Shaping a nanobody against YALI0D06578p

The starting design is a 117-residue nanobody (VHH) for which modelling finds no reliable placement on its target, YALI0D06578p from Saccharomycetales. The target sequence may be just one domain of that protein. All structures and binding effects described here are computed, and none is measured.

Target: MSKGPNANADFQNQYNAFKESLQQLSRKIGEIEGESEEHKLVLETLQPMADDRKCFRMIGGVIVEKNVKDVQKDLETNFEQLKKVTDQLMQQYAKVQKEMKDWQVKNNVKVVQQ

Starting design: QVQLQESGGGLVQPGGSLRLSCAASGSISSNYIRGWYRQAPGKQRELVAAIFSNGSTKYADSVKGRFTISRDNAKNTVYLQMNSLKPEDTAVYYCTALLSRTDLAYWGQGTQVTVSS

Numbering runs sequentially along each chain, without an antibody scheme. Replacements are always in the binder, and each mutant is built on and compared with the incumbent, the best design so far.

The first mutant combines Y32N in CDR1 with L99P and D103G in CDR3, none of whose original residues has a defined contact. It ranks lower and, like the start, has no settled pose from which to read a reason.

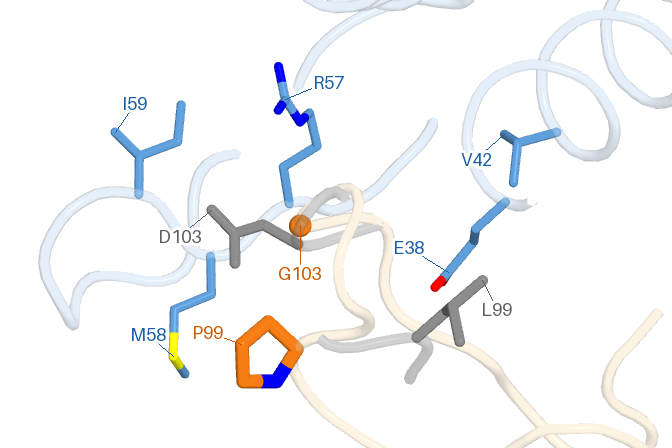
D103G and L99P near target Glu38, Val42, Arg57 and Met58, with old side chains gray, new ones orange and target residues blue. The close-ups each come from a single predicted structure, whose polar contacts are dashed; the description keeps to bonds found in a majority of the models.

L99P is next paired with L104I, changing two CDR3 leucines with no known partners. The pair is predicted to weaken binding, and the placement remains uncertain.

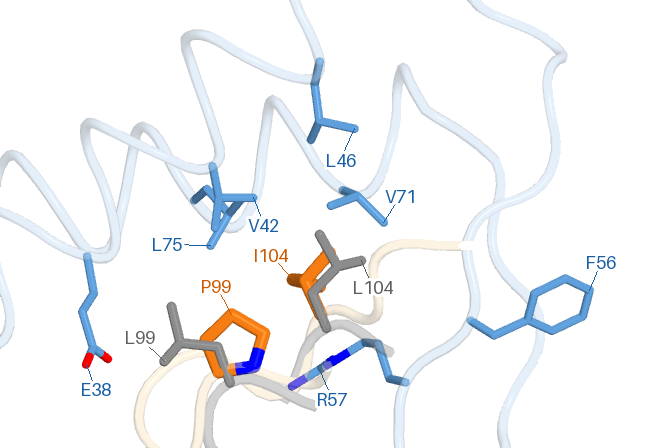
L104I and L99P with target Glu38, Val42, Phe56, Arg57 and Leu75.

N31F puts an aromatic ring in CDR1 and A105S adds a hydroxyl in CDR3, again where no contacts are established. This mutant is inferior by the score and yields no dependable interface.

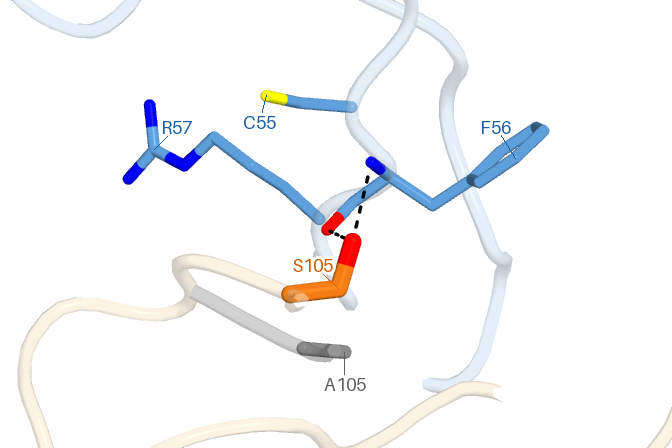
A105S beside target Cys55, Phe56 and Arg57.

S27D in CDR1 and L104K in CDR3 give charges to two residues without assigned partners. The mutant ranks lower, with no trustworthy pose to show why.

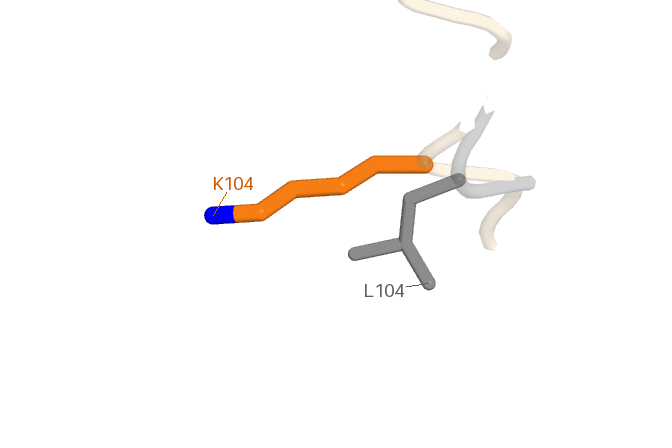
L104K, with the old binder laid onto the new pose and no target residue near enough to draw.

Y32W enlarges a CDR1 ring while R101Y trades a CDR3 charge for a ring, both at positions with unknown contacts. The result is predicted to bind more weakly and is still not reliably docked. The start remains the incumbent.

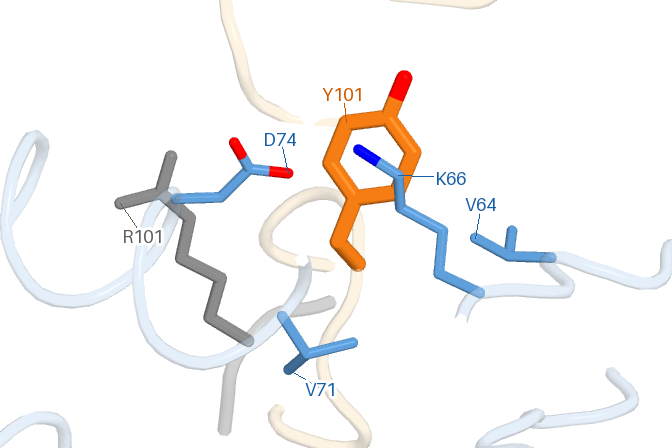
R101Y, with the old binder laid onto the new pose, near target Val64, Lys66, Val71 and Asp74.

L98F, S100R and A105F enlarge three CDR3 residues that have no defined contacts. The mutant ranks higher and becomes the incumbent. A pose now emerges, with binder Phe98 against target Met58 and binder Phe105 against target Phe56, Arg57, Met58 and Ile63. Phe105 also hydrogen-bonds to Phe56, backbone to backbone, while Arg100 has no lasting partner. The rings plausibly anchor the loop on this largely nonpolar strand surface, though no replacement is tested alone.

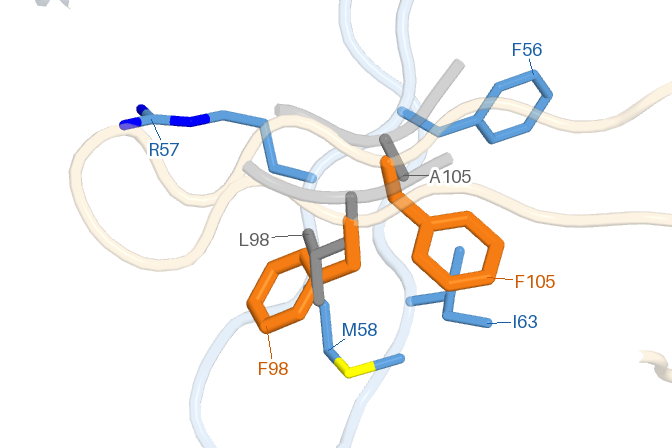
A105F and L98F with target Phe56, Arg57, Met58 and Ile63.

T102G and F105N come next. Binder Thr102 rests on target His39 and Leu75 and bonds to Arg57 through its backbone, while Phe105 covers the strand surface. Predicted binding weakens sharply, and the pose is lost. Removing nonpolar packing at both sites is a likely cause.

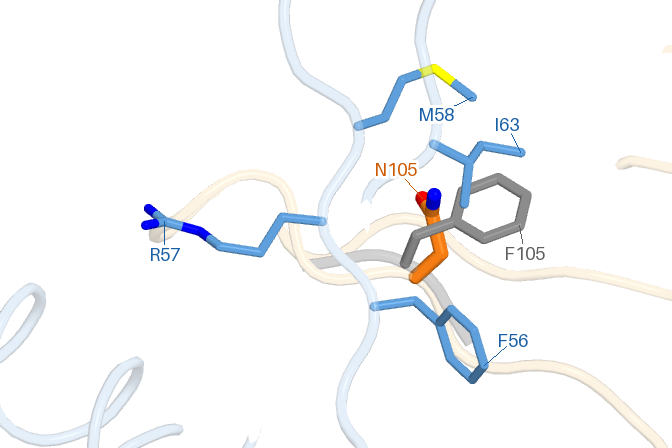
F105N, with the mutant laid onto the earlier pose, beside target Phe56, Arg57, Met58 and Ile63.

Y32E, T102R and Y106S change the same threonine and two binder tyrosines that lack persistent contacts. This mutant ranks far lower and has no reliable placement. A long cationic side chain may fit poorly beside target His39 and Arg57, but the tyrosine replacements could also contribute.

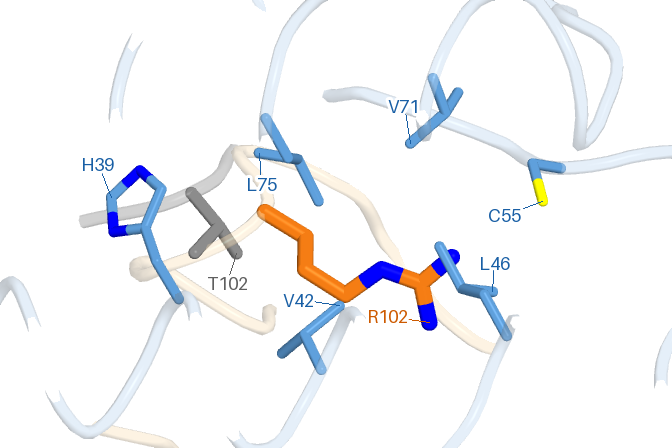
T102R, with the mutant laid onto the earlier pose, among target His39, Val42, Val71 and Leu75.

F98Y adds a hydroxyl to the ring on target Met58, and T102Y puts a ring where threonine meets target His39 and Leu75. The pair is far inferior by the score, and docking becomes uncertain. Crowding at binder position 102 is one possible explanation.

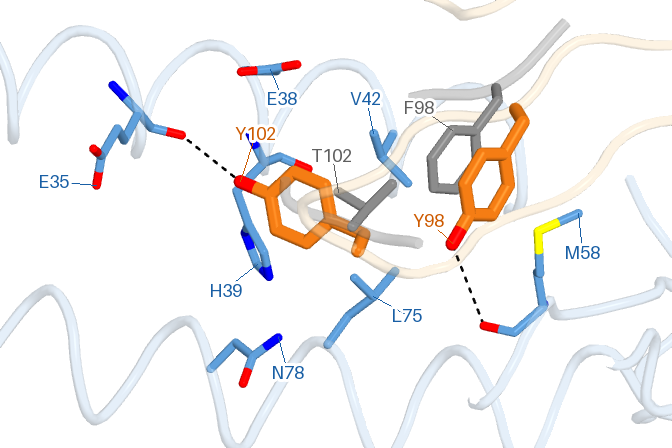
T102Y and F98Y with target Glu38, His39, Val42, Met58 and Leu75.

F98L and F105P replace both phenylalanines lying on target Met58. The mutant is predicted to bind much more weakly, with no settled pose. Besides removing a ring, proline lacks the backbone NH, which may disrupt pairing with target Phe56.

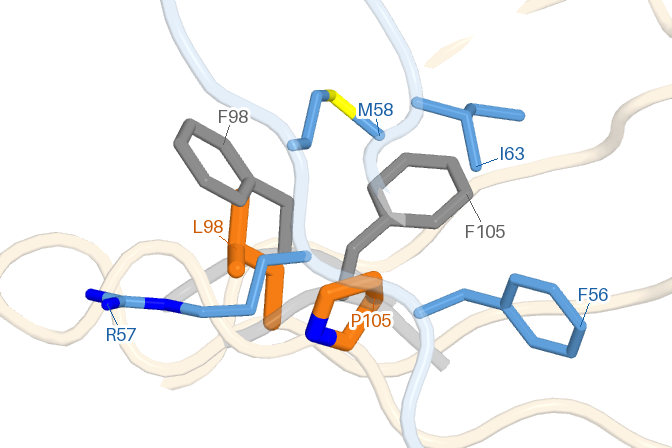
F105P and F98L with target Phe56, Arg57, Met58 and Ile63.

D103S and Y106W follow in CDR3. Binder Asp103 makes a salt bridge with target Arg57 and pairs with the Met58 backbone, whereas Tyr106 has no stable partner. The replacements are predicted to strengthen binding, and both are kept. Ser103 gives up the salt bridge but retains the backbone pairing and adds a hydrogen bond to the Met58 backbone. Trp106 reaches target Leu46, Met49 and Cys55. Elsewhere, binder Val2 gains target Met49 and Arg53, and binder Asn31 loses its bond to target Glu38. The new packing and hydrogen bonding may together outweigh the lost charge pair.

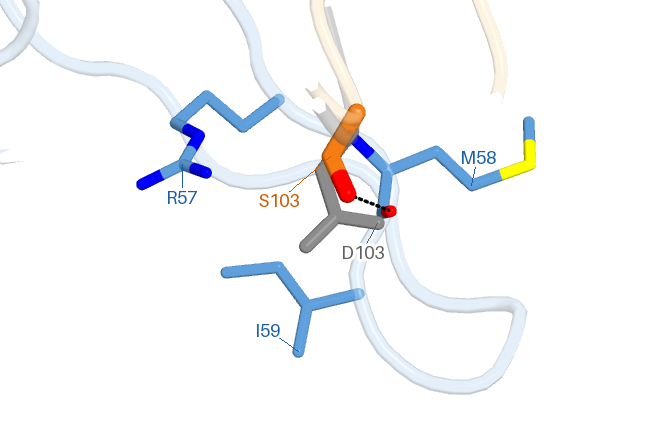
D103S beside target Arg57, Met58 and Ile59.

Y32S is then combined with R101Y. Binder Tyr32 only grazes target Val42, while Arg101 lies along target Glu35 and Glu38 and bonds to the Gly34 backbone. The mutant is superior by the score and takes over as incumbent. Ser32 makes no regular contact, but Tyr101 covers Gly34, Glu35 and Glu38, and both its backbone and Thr102 now hydrogen-bond to Glu38. Binder Gln1 takes over Met49 from Val2, which also releases Arg53, and Trp106 leaves Leu46. A flat ring may suit the helix where glycine leaves room. R101Y appeared earlier in a lower-ranking mutant, so its value may depend on an anchored loop or on the residue at position 32.

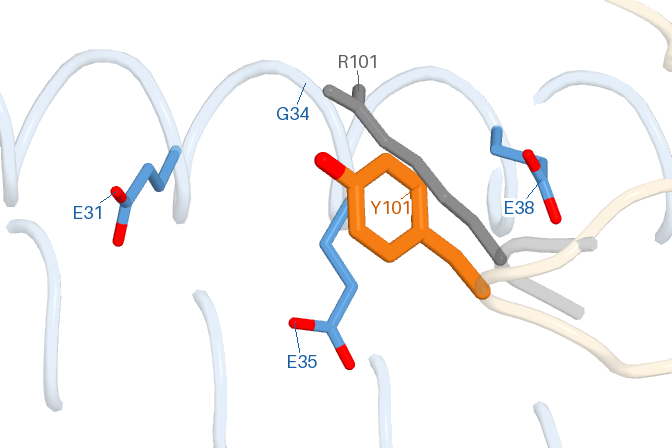
R101Y along target Glu31, Gly34, Glu35 and Glu38.

Y101F and S103A remove the hydroxyls from that ring and from the serine resting on target Arg57. The mutant ranks about level, so the incumbent stays. Phe101 keeps the tyrosine's contacts, and Ala103 keeps the backbone pairing with Met58 while losing the Arg57 packing. Neither hydroxyl appears essential.

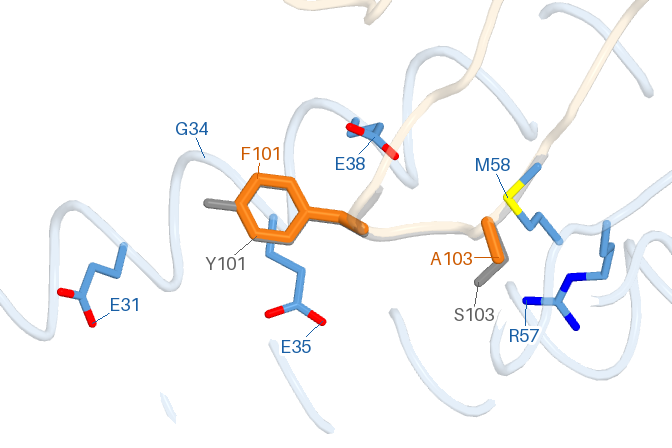
Y101F and S103A with target Gly34, Glu35, Glu38, Arg57 and Met58.

Y101F is now paired with T102W. Tyr101 lies on the helix, and Thr102 nestles among target Glu38, His39, Val42 and Leu75, bonding to Glu38 and Arg57. The mutant ranks far lower. The pose shifts, with Trp102 reaching target Asp74 and Asn78 but losing the bonds to Glu38, Phe101 sliding off Gly34, and Phe98 leaving Met58. Since Y101F was tolerated alongside S103A, the bulky tryptophan is the likelier cause.

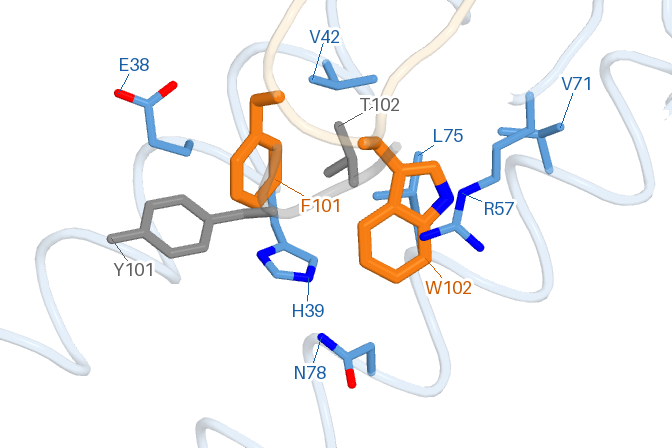
T102W and Y101F with target Glu38, His39, Val42, Arg57, Leu75 and Asn78.

Y101H and T102L alter the same neighbors, which both bond to target Glu38. Binding is predicted to weaken greatly. Leu102 preserves the threonine's packing and its backbone bond to Arg57, yet no longer bonds to Glu38. His101 does bond to Glu38 but packs only against Glu35, and binder Leu99 and Leu104 lose target Glu38 and Val42, respectively. Nonpolar packing at position 102 may be insufficient, although the histidine could share responsibility.

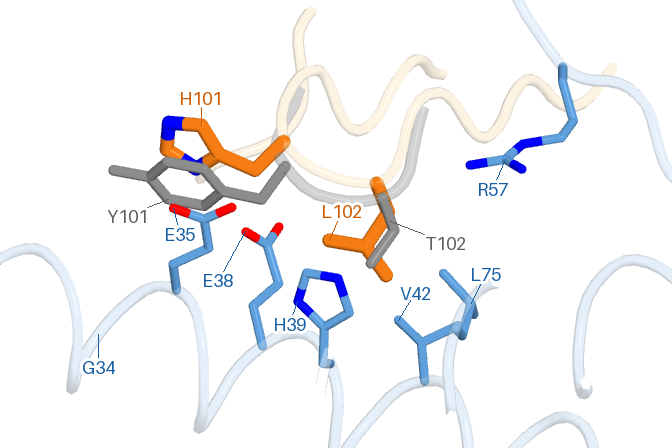
T102L and Y101H with target Gly34, Glu35, Glu38, His39, Val42 and Leu75.

S29F and I33V change two CDR1 residues with no sustained target contact. The mutant is predicted to bind more tightly and becomes the incumbent. Neither new residue engages the target steadily, and binder Gln1 loses target Met49 and Arg53, so the contacts do not explain the gain.

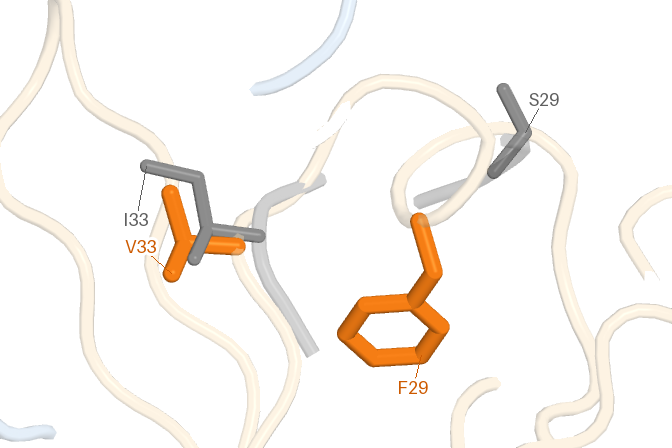
S29F and I33V, with no target residue close enough to draw.

I28T and L99V shrink binder Ile28, which lies on target Leu41, Val42 and Thr45, and binder Leu99, which touches target Glu38. The pair is inferior by the score. Val99 still reaches Glu38, but Thr28 trades the packing for a hydrogen bond to Thr45, probably a poor exchange on this mostly nonpolar patch.

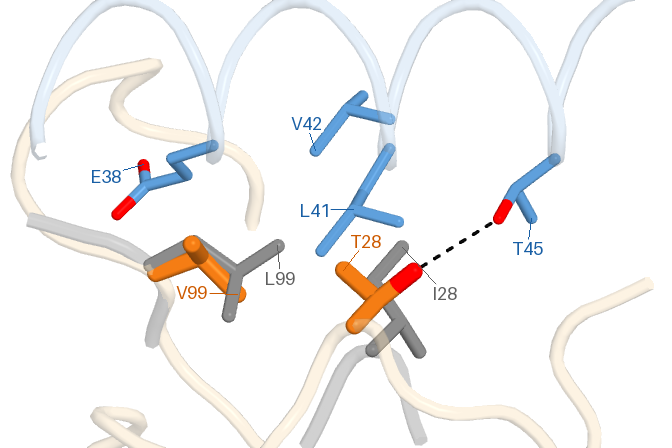
I28T and L99V with target Glu38, Leu41, Val42 and Thr45.

Y101V and F105Y change the ring over target Gly34 and the ring on the strand surface. The mutant ranks lower. Val101 no longer covers Gly34, Tyr105 keeps its backbone pairing but loses target Arg57, and Leu99 leaves Glu38. Reduced packing at either site could account for the decline.

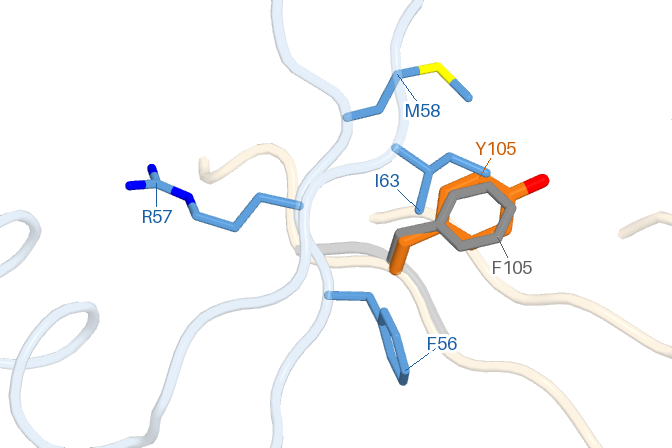
F105Y with target Phe56, Arg57, Met58 and Ile63.

The best design overall is the incumbent carrying S29F, Y32S, I33V, L98F, S100R, R101Y, D103S, A105F and Y106W. It ranks far higher than the start and has a confidently predicted interface.

Final design: QVQLQESGGGLVQPGGSLRLSCAASGSIFSNSVRGWYRQAPGKQRELVAAIFSNGSTKYADSVKGRFTISRDNAKNTVYLQMNSLKPEDTAVYYCTAFLRYTSLFWWGQGTQVTVSS

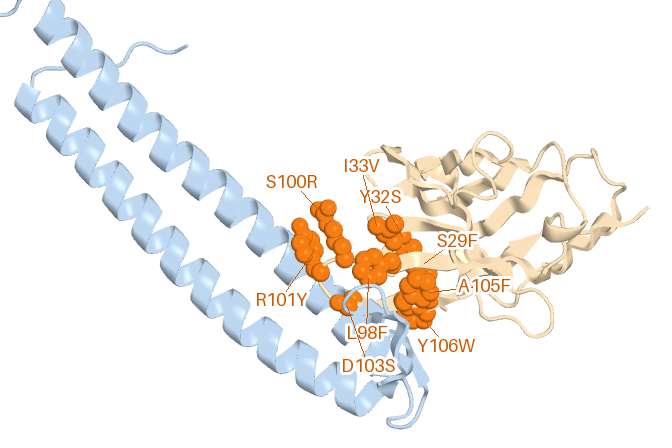
The whole final complex, with the target pale blue, the binder pale orange and side chains that differ from the start as orange spheres.

The predictions favor a CDR3 that spans the target's helices and strands. On the strand side, they favor phenylalanines at binder positions 98 and 105 against target Met58, with Phe105 and framework Trp107 covering target Phe56 and Ile63, and framework Tyr37 also touching Ile63. The backbones of positions 103 and 105 pair with Met58 and Phe56, and a small neutral residue suffices at 103.

On the helical side, they favor tyrosine or phenylalanine at binder position 101 over target Gly34, and a compact threonine at 102 that both packs and bonds to target Glu38. Nonpolar side chains complete the surface, with binder Ile28 on target Leu41, Val42 and Thr45, Leu99 on Glu38, and Leu104 on Val42, Cys55 and Val71. The models disfavor replacing Thr102 with glycine or a larger residue, putting proline or polar groups at 105, shrinking the ring at 101 and making position 28 polar, though each of these cautions rests on mutants with more than one replacement.